Client: How does a nanobody grip a largely helical surface where carboxylates and arginines lie beside hydrophobic and amide side chains? That is the problem posed by this site on a flagellar protein from a Bacillota bacterium, possibly one domain of the whole.

The target sequence is: MSLNVDNCPRCGRIYARNLRKLCPDCIKEEEEQYQVVYRYLRDNPKSTVQQVSANTGVPEERILSFLRQDRLMVSEWTQLTYPCERCGAEIKRGRFCQSCTKEMQKSFDEVARSLKPDTKEGGRYHLDNRLSRKK

The starting nanobody is: DVQLVESGGGLVQPGGSLRLSCAASESLSSLGSMAWYRQGPGEQRELVAVIFRDGSTNYADSVKGRFTISRDNAKNMVYLLMSNLRPEDTAVYYCNRVARRPWGQGTQVTVSS

Here is the predicted structure of the unmutated complex.
């Protein structure tokens, strides 16, 4: 039976693959850090991410990861905000602000439209046909 | 890595008291929170008490009102004062900054009638 194993990206030890993609020790460590952060926020709901990090010792990136995964579920009862991953605008949940989400959706739609084969050719001048020789 | 040495455990009767000590190899003022954890026989390690950099504290429900965590930055020490001990408090107690390896050896607390 071949083992379904990987090296943990955080600590390097070999572990049986799981949905968290971390070894059990790193999973436990993350859960304990989550509990400390959550307890601090319950008592200090007006804290910033920097204040939480300074007082708990949990790195800001780890706190941000908890927020981006929506694990803390704190957006309704705290004033905690953090920057959009693309533009830096303050957000309360997720990874991107609404305008960055919209821009990325627009770009994806433009790329998808240019890749779709068009069975009738309104505006289909782009591509593919006799000049696709690149690859 | 931060080295942490726990001490002060022992055998005590129910209702008794103990004070656990934790000596840290780095300045406590440069660390964030410090915490006490415990692991009973056959159990997973659990968070018992935490003291944050700003001096505020939080406790597991099972120990509220009986245990007190404190720190002495000048001596580089963290303490856990345990009062009104119960048999279910029997465990190896560890001090750590929030859940980071490696762990120390811990100190055994045994509450036996």
């Amino acid at each position: 039976m071949s083992l379904n194993v990987d090296n943990c990206p955080r600590c390097g030890r070999i572990y049986a693959r799981n949905l968290r993609k971390l070894c059990p020790d790193c999973i436990k460590e993350e859960e304990e850090q989550y509990q400390v952060v959550y307890r601090y926020l319950r008592d200090n709901p007006k804290s910033t991410v920097q204040q939480v990090s300074a007082n708990t010792g949990v790195p800001e990136e780890r706190i941000l990861s908890f927020l981006r995964q929506d694990r803390l579920m704190v957006s309704e009862w705290t004033q905690l905000t953090y920057p959009c991953e693309r533009c830096g605008a303050e957000i309360k949940r997720g990874r991107f602000c609404q305008s960055c989400t919209k821009e990325m959706q627009k770009s994806f739609d433009e790329v998808a439209r240019s890749l779709k084969p068009d069975t009738k050719e309104g505006g289909r001048y782009h591509l593919d046909n006799r000049l696709s020789r690149k690859k | 890595d931060v080295q942490l040495v726990e001490s002060g455990g022992g055998l005590v009767q129910p209702g008794g008291s103990l004070r656990l000590s934790c000596a840290a190899s780095e300045s406590l003022s440069s660390l964030g929170s410090m915490a006490w954890y415990r692991q009973g026989p056959g159990e997973q390690r659990e968070l018992v008490a935490v003291i944050f950099r700003d001096g505020s504290t939080n406790y597991a429900d099972s120990v509220k009102g009986r245990f007190t965590i404190s720190r002495d930055n000048a001596k580089n020490m963290v303490y856990l004062l345990m009062s009104n001990l119960r048999p279910e408090d029997t465990a190896v107690y560890y001090c750590n900054r929030v859940a980071r390896r490696p762990w120390g050896q811990g100190t055994q607390v045994t509450v036996s009638s």

Consultant: It has to offset the cost of stripping water from polar groups while fitting the nonpolar ones. Every structure and outcome here is a model's prediction, with nothing measured in a laboratory. Numbering runs sequentially along each chain, without an antibody scheme.

Client: Each step alters the nanobody and is compared with the incumbent, the best design so far. Take A99H with R101S in CDR3. Ala99 rests against target Glu29 and Glu32, while Arg101 forms salt bridges with target Asp25 and Glu29, near the like-charged Arg13. How should this variant rank?

Consultant: Below the incumbent in predicted binding, with no reliable pose. Serine cannot replace the salt bridges and histidine adds bulk, so either could be responsible.

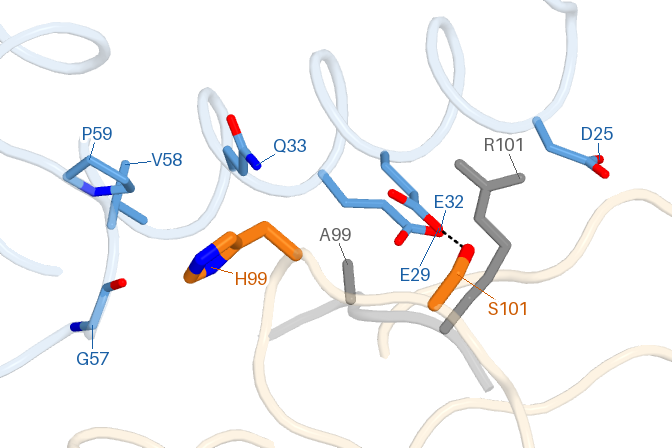
A99H and R101S near target Asp25, Glu29 and Glu32, with old side chains gray, new ones orange and target residues blue. Each close-up shows one of several predicted models, with close polar atoms joined by dashes; some don't hold up in repeat predictions, and the text doesn't count them.

Client: Consider R53S in CDR2. Arg53 lies against target Ala54 and Asn55 and hydrogen-bonds to both backbones. Which direction does predicted binding move?

Consultant: Downward. The model cannot place the variant confidently, and the contacts leave the cause unclear, since a backbone-to-backbone bond like the one to Asn55 needs no particular side chain.

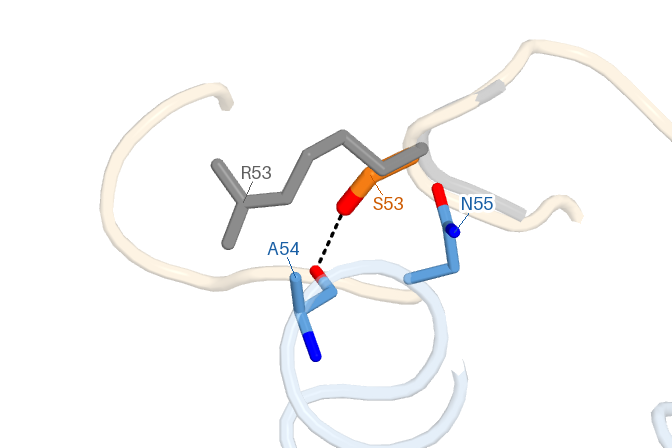
R53S beside target Ala54 and Asn55.

Client: In CDR1, Ser33 sits against target Thr56 and hydrogen-bonds to its backbone. Would S33R disrupt binding?

Consultant: Yes, severely, by prediction, and no dependable pose emerges. Where two backbones approach this closely, there is probably no room for arginine.

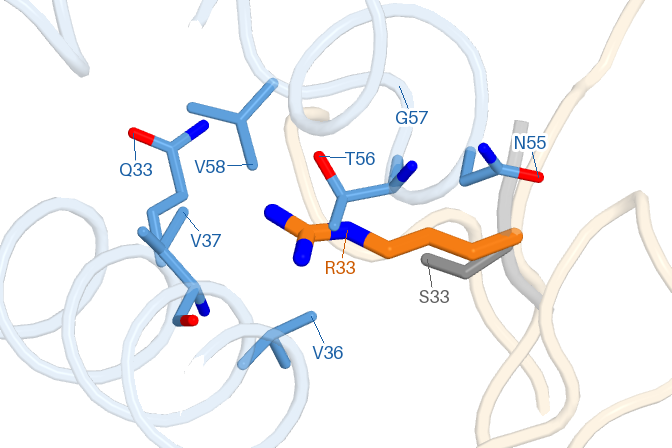
S33R overlaid on the incumbent's pose, near target Val36, Asn55 and Thr56.

Client: Take F52S with R53L in CDR2. Phe52 nestles against target Val36, Tyr40 and Thr56, while Arg53 meets target Ala54 and Asn55. Where does the pair rank?

Consultant: Far below the incumbent in the predictions, with its placement uncertain. Removing a ring from that largely nonpolar patch is a plausible cause, though leucine's share cannot be separated.

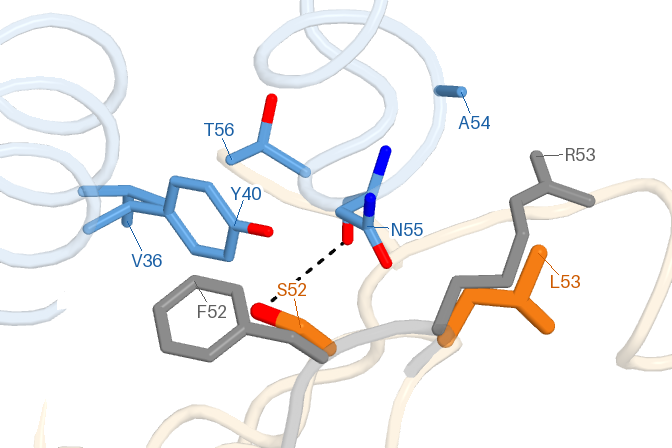
F52S and R53L near target Val36, Tyr40, Ala54, Asn55 and Thr56.

Client: A99Y on its own replaces the methyl group touching target Glu29 and Glu32. Which way is binding expected to go?

Consultant: Downward, and the pose is unresolved. Tyrosine can hydrogen-bond to carboxylates, but its ring may be too large for this part of the interface.

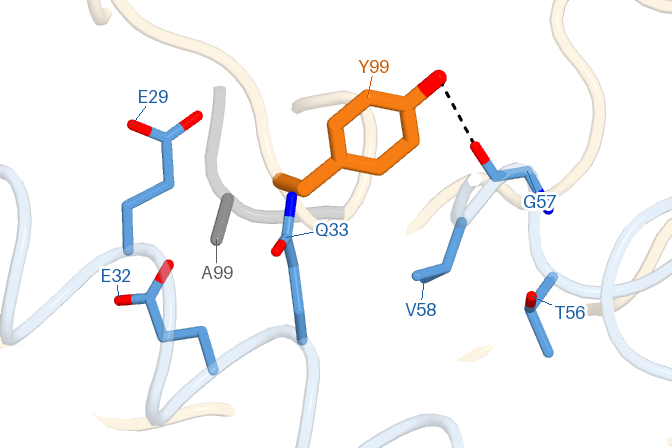
A99Y near target Glu29, Glu32 and Gln33.

Client: Now S56W with A99R. The nanobody's Ser56, in CDR2, only grazes target Tyr40, and Ala99 adjoins the target's two glutamates. Would these disrupt binding?

Consultant: Yes, the predicted loss is large, with no trustworthy pose. Arginine suits the glutamates in charge, but both substitutions add considerable volume, and crowding by either could outweigh that attraction.

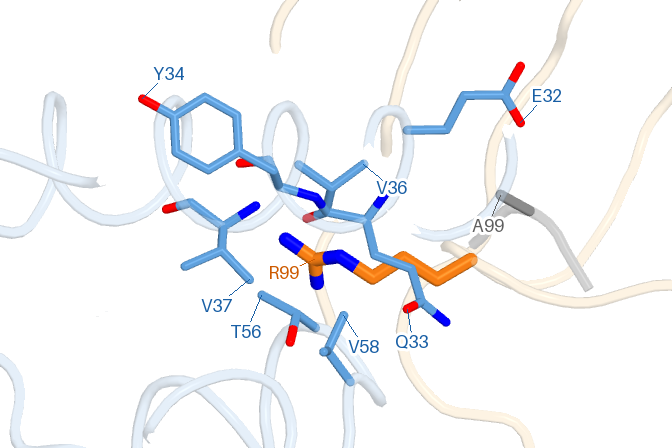
A99R overlaid on the incumbent's pose, near target Glu32, Gln33 and Val36.

Client: What about R53S with D54N? Arg53 bonds to the target backbone at Ala54 and Asn55. The nanobody's Asp54 hydrogen-bonds to target Tyr40 and, through its backbone, to Asn55. How does this rank?

Consultant: Below the incumbent in modelled binding, without a settled pose. R53S alone also falls short, so there is no need to blame the asparagine.

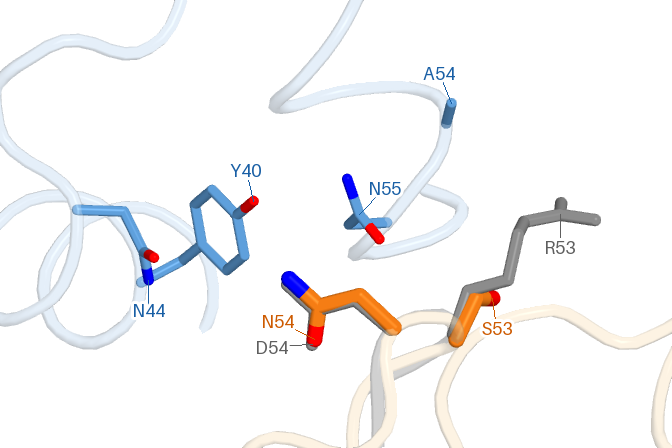
R53S and D54N near target Tyr40, Ala54 and Asn55.

Client: F52W enlarges the ring lying against target Val36, Tyr40 and Thr56. Which direction does predicted binding take?

Consultant: Steeply downward, and the model finds no convincing arrangement. Aromatic character evidently is not enough. The patch probably fits a phenyl ring more comfortably than the broader indole.

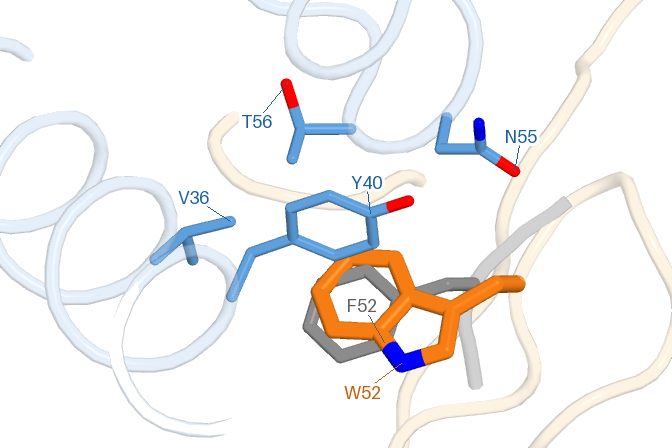
F52W near target Val36, Tyr40 and Thr56.

Client: F52Y adds a hydroxyl to that same ring, and it comes with A99N, where alanine touches target Glu29 and Glu32. Is binding disrupted?

Consultant: Yes, it is predicted to weaken, and the pose is doubtful. A buried hydroxyl without a partner could be costly, as could a larger residue at 99, but neither is isolated here.

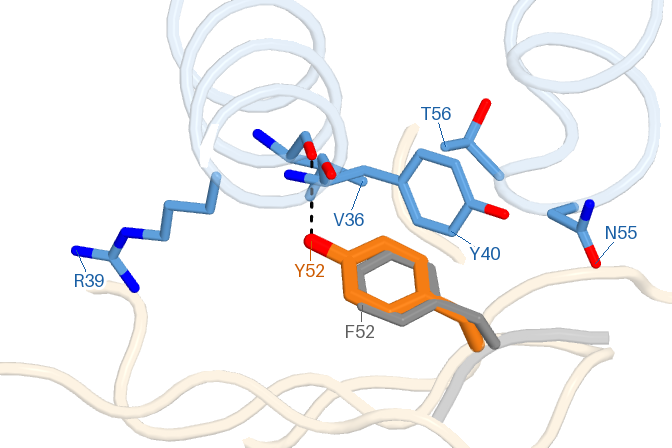
F52Y near target Val36, Arg39, Tyr40 and Thr56.

Client: A99G removes the methyl group resting on target Glu29 and Glu32. How should it rank?

Consultant: Above the incumbent in predicted binding, so A99G is carried forward. Gly99 only brushes target Glu29, Glu32 and Gln33. The nanobody's Arg101 stops packing against target Asp25 but keeps its salt bridges. Added contact does not explain the gain; glycine may relieve crowding or permit a more suitable loop shape.

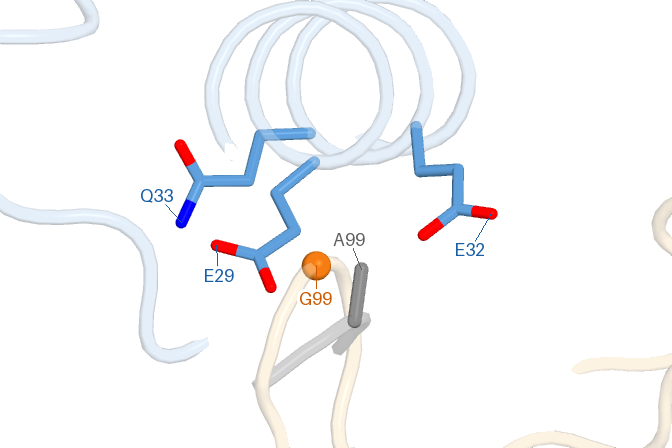
A99G beside target Glu29, Glu32 and Gln33.

Client: Take D54N with Y59W in CDR2. Asp54 hydrogen-bonds to target Tyr40 and Asn55, and Tyr59's backbone bonds to target Arg39. Which way does binding move?

Consultant: Nowhere; the prediction stays about flat, and neither is kept. Asn54 preserves aspartate's contacts, suggesting that charge is dispensable there, while Trp59 only skims Arg39. Elsewhere, the nanobody's Ser33 gains a backbone bond to target Asn55, and its Tyr37 and Val98 reach target Glu32, to no net benefit.

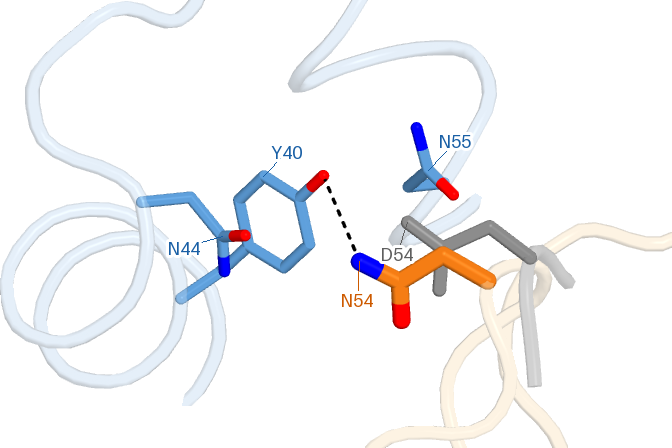
D54N near target Tyr40, Asn44 and Asn55.

Client: R101K keeps the positive charge. Arg101 now lies against target Cys11, Arg13 and Glu29, with salt bridges to Asp25 and Glu29. Would lysine disrupt binding?

Consultant: Yes, predicted binding drops sharply, leaving no reliable pose. Arginine's flat guanidinium can donate hydrogen bonds to two carboxylates while packing against its neighbors. Lysine's shorter reach and compact amine probably cannot reproduce that.

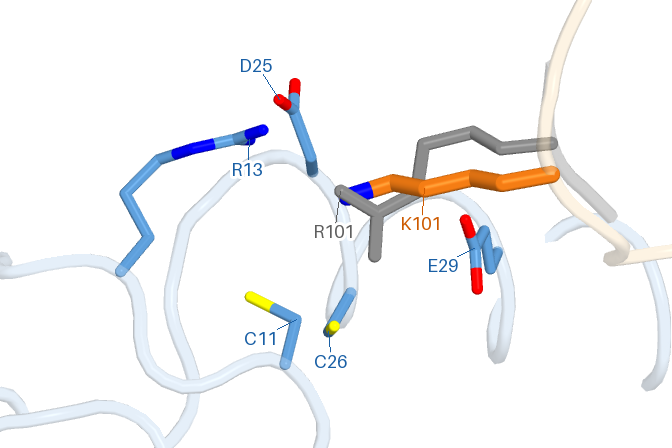
R101K near target Cys11, Arg13, Asp25 and Glu29.

Client: Consider S33D with D54E. Ser33 bonds to the backbone of target Thr56, and Asp54 engages target Tyr40 and Asn55. Where does this rank?

Consultant: Far below the incumbent, by prediction, with no clear placement. Aspartate may bring negative charge against backbone carbonyls, and glutamate may overshoot Tyr40. Either could account for it.

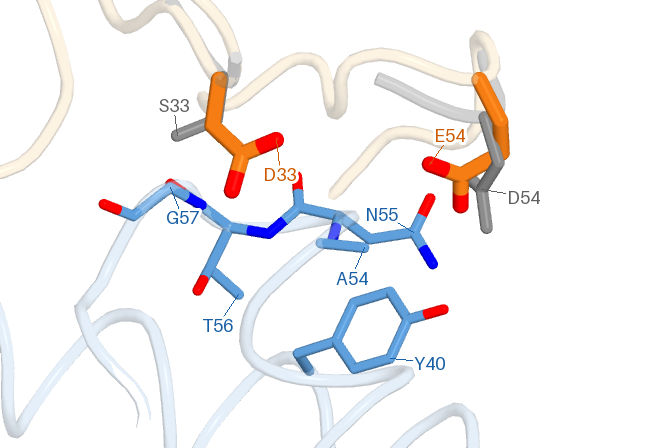
S33D and D54E overlaid on the incumbent's pose, near target Tyr40, Asn55 and Thr56.

Client: Now S56I with R101K. The nanobody's Ser56 scarcely meets target Tyr40, while Arg101 bridges target Asp25 and Glu29. Which direction is binding expected to move?

Consultant: Far downward, and the pose remains uncertain. R101K alone produces a similarly large fall, so we learn little about isoleucine beyond its failure to compensate.

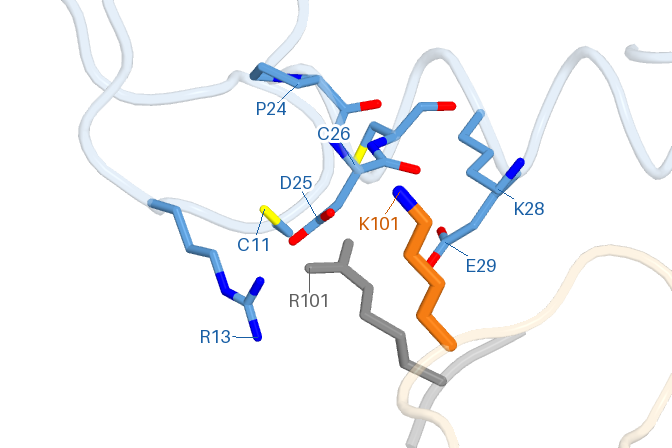
R101K overlaid on the incumbent's pose, near target Arg13, Asp25 and Glu29.

Client: Take S33A with R53G. Ser33 hydrogen-bonds to the backbone of target Thr56, and Arg53 to that of target Ala54 and Asn55. Would the pair disrupt binding?

Consultant: No, it enhances predicted binding, and both join A99G in the incumbent. Ala33 rests on Thr56 and makes backbone-to-backbone bonds with Asn55 and Thr56, while Gly53 keeps the one to Asn55. The nanobody's Tyr37 gains a hydrogen bond to target Glu32, Val98 bonds to target Gln33, and Asp54 settles against target Tyr40. Its Arg45 loses a salt bridge to target Glu32, and its Asn58 a bond to target Asp43.

Smaller side chains may let the backbones pair more closely, though neither substitution can take sole credit. Since serine at 53 fares poorly, smallness alone is an incomplete explanation; glycine's flexibility or the accompanying alanine may matter.

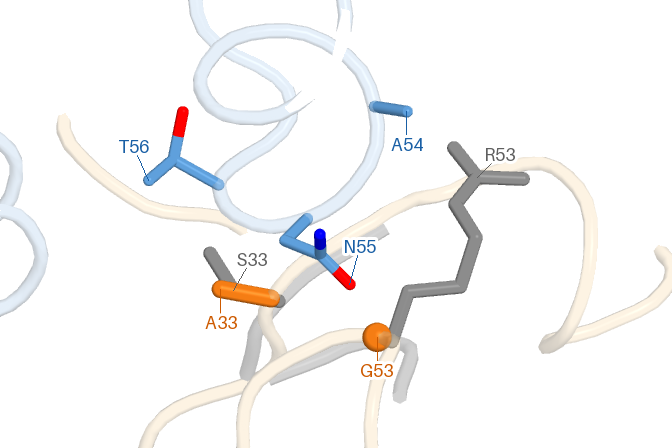
S33A and R53G beside target Ala54, Asn55 and Thr56.

Client: Gly99 now hydrogen-bonds through its backbone to target Gln33. How should G99F rank?

Consultant: Far below the incumbent in computed binding. Phe99 packs against target Gln33, Gly57, Val58 and Pro59, and the nanobody's Arg101 regains contact with target Asp25. However, hydrogen bonds disappear from nanobody residues 98 and 99 to Gln33, from Tyr37 to target Glu32, and from Arg100 to Gly57. The ring seems to win its contacts by displacing its neighbors.

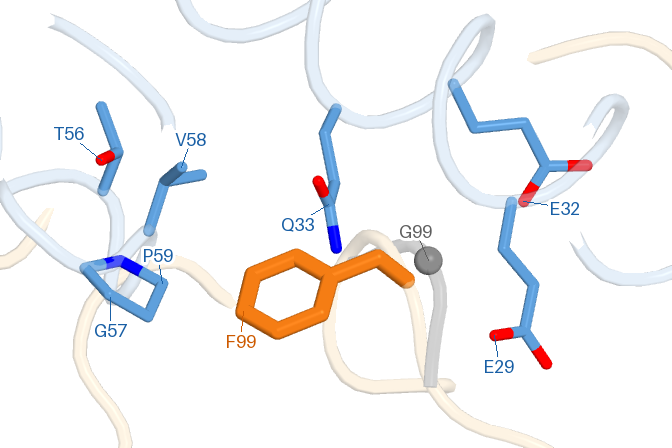
G99F near target Gln33, Gly57, Val58 and Pro59.

Client: M34L changes a CDR1 residue with no steady target contact. Which way does predicted binding move?

Consultant: It stays essentially level, so methionine remains. Leucine makes no lasting contact either, and this conservative hydrophobic swap probably leaves the loop much as it is.

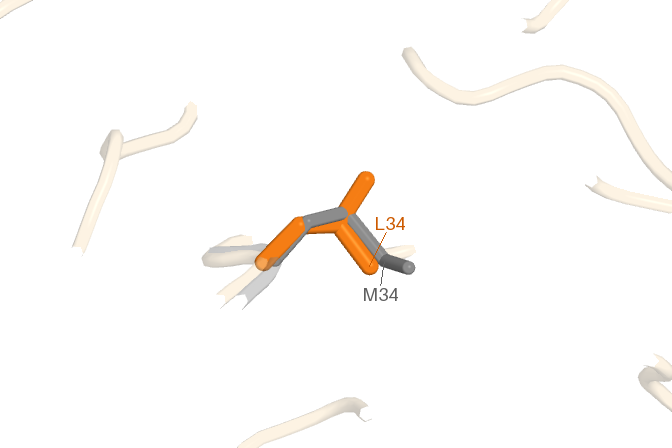
M34L, with no target residue close enough to be drawn.

Client: Which design comes out best overall?

Consultant: The one carrying S33A, R53G and A99G. It ranks far above the start in predicted binding, although confidence in its modelled interface is only moderate.

Its sequence is: DVQLVESGGGLVQPGGSLRLSCAASESLSSLGAMAWYRQGPGEQRELVAVIFGDGSTNYADSVKGRFTISRDNAKNMVYLLMSNLRPEDTAVYYCNRVGRRPWGQGTQVTVSS

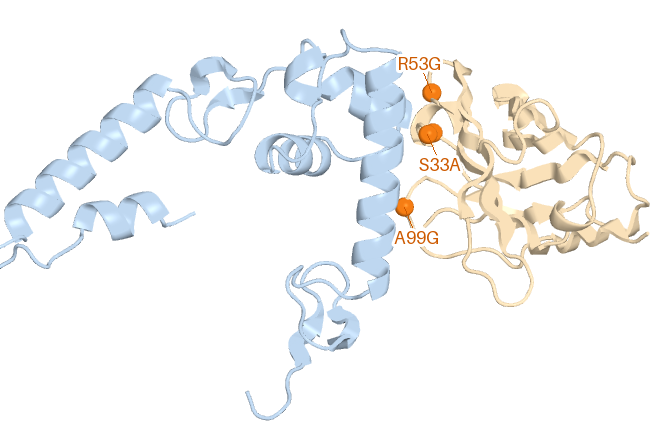
The whole final complex, with the target pale blue, the nanobody pale orange and side chains differing from the start as orange spheres.

Client: What does this target want from a binder?

Consultant: The predictions favor a close fit around two anchoring side chains. The nanobody's Phe52 covers target Val36, Tyr40, Asn55 and Thr56, and its Arg101 pairs with target Asp25 and Glu29. Even close relatives, tryptophan and lysine respectively, fare much worse.

Around those anchors, they favor small residues that allow backbone hydrogen bonds: Ala33 together with Gly53 against target Asn55 and Thr56, and Gly99 against target Gln33. Position 54 appears to suit a short hydrogen-bonding side chain, aspartate or asparagine, facing target Tyr40. The nanobody's Tyr37, Arg45, Asn58, Val98 and Arg100 add supporting contacts, but their side-chain preferences are untested.

The predictions argue against bulk at 33 or 99, serine alone at 53, and replacing either anchor. Here a larger side chain can touch more of the target and still be expected to bind less well.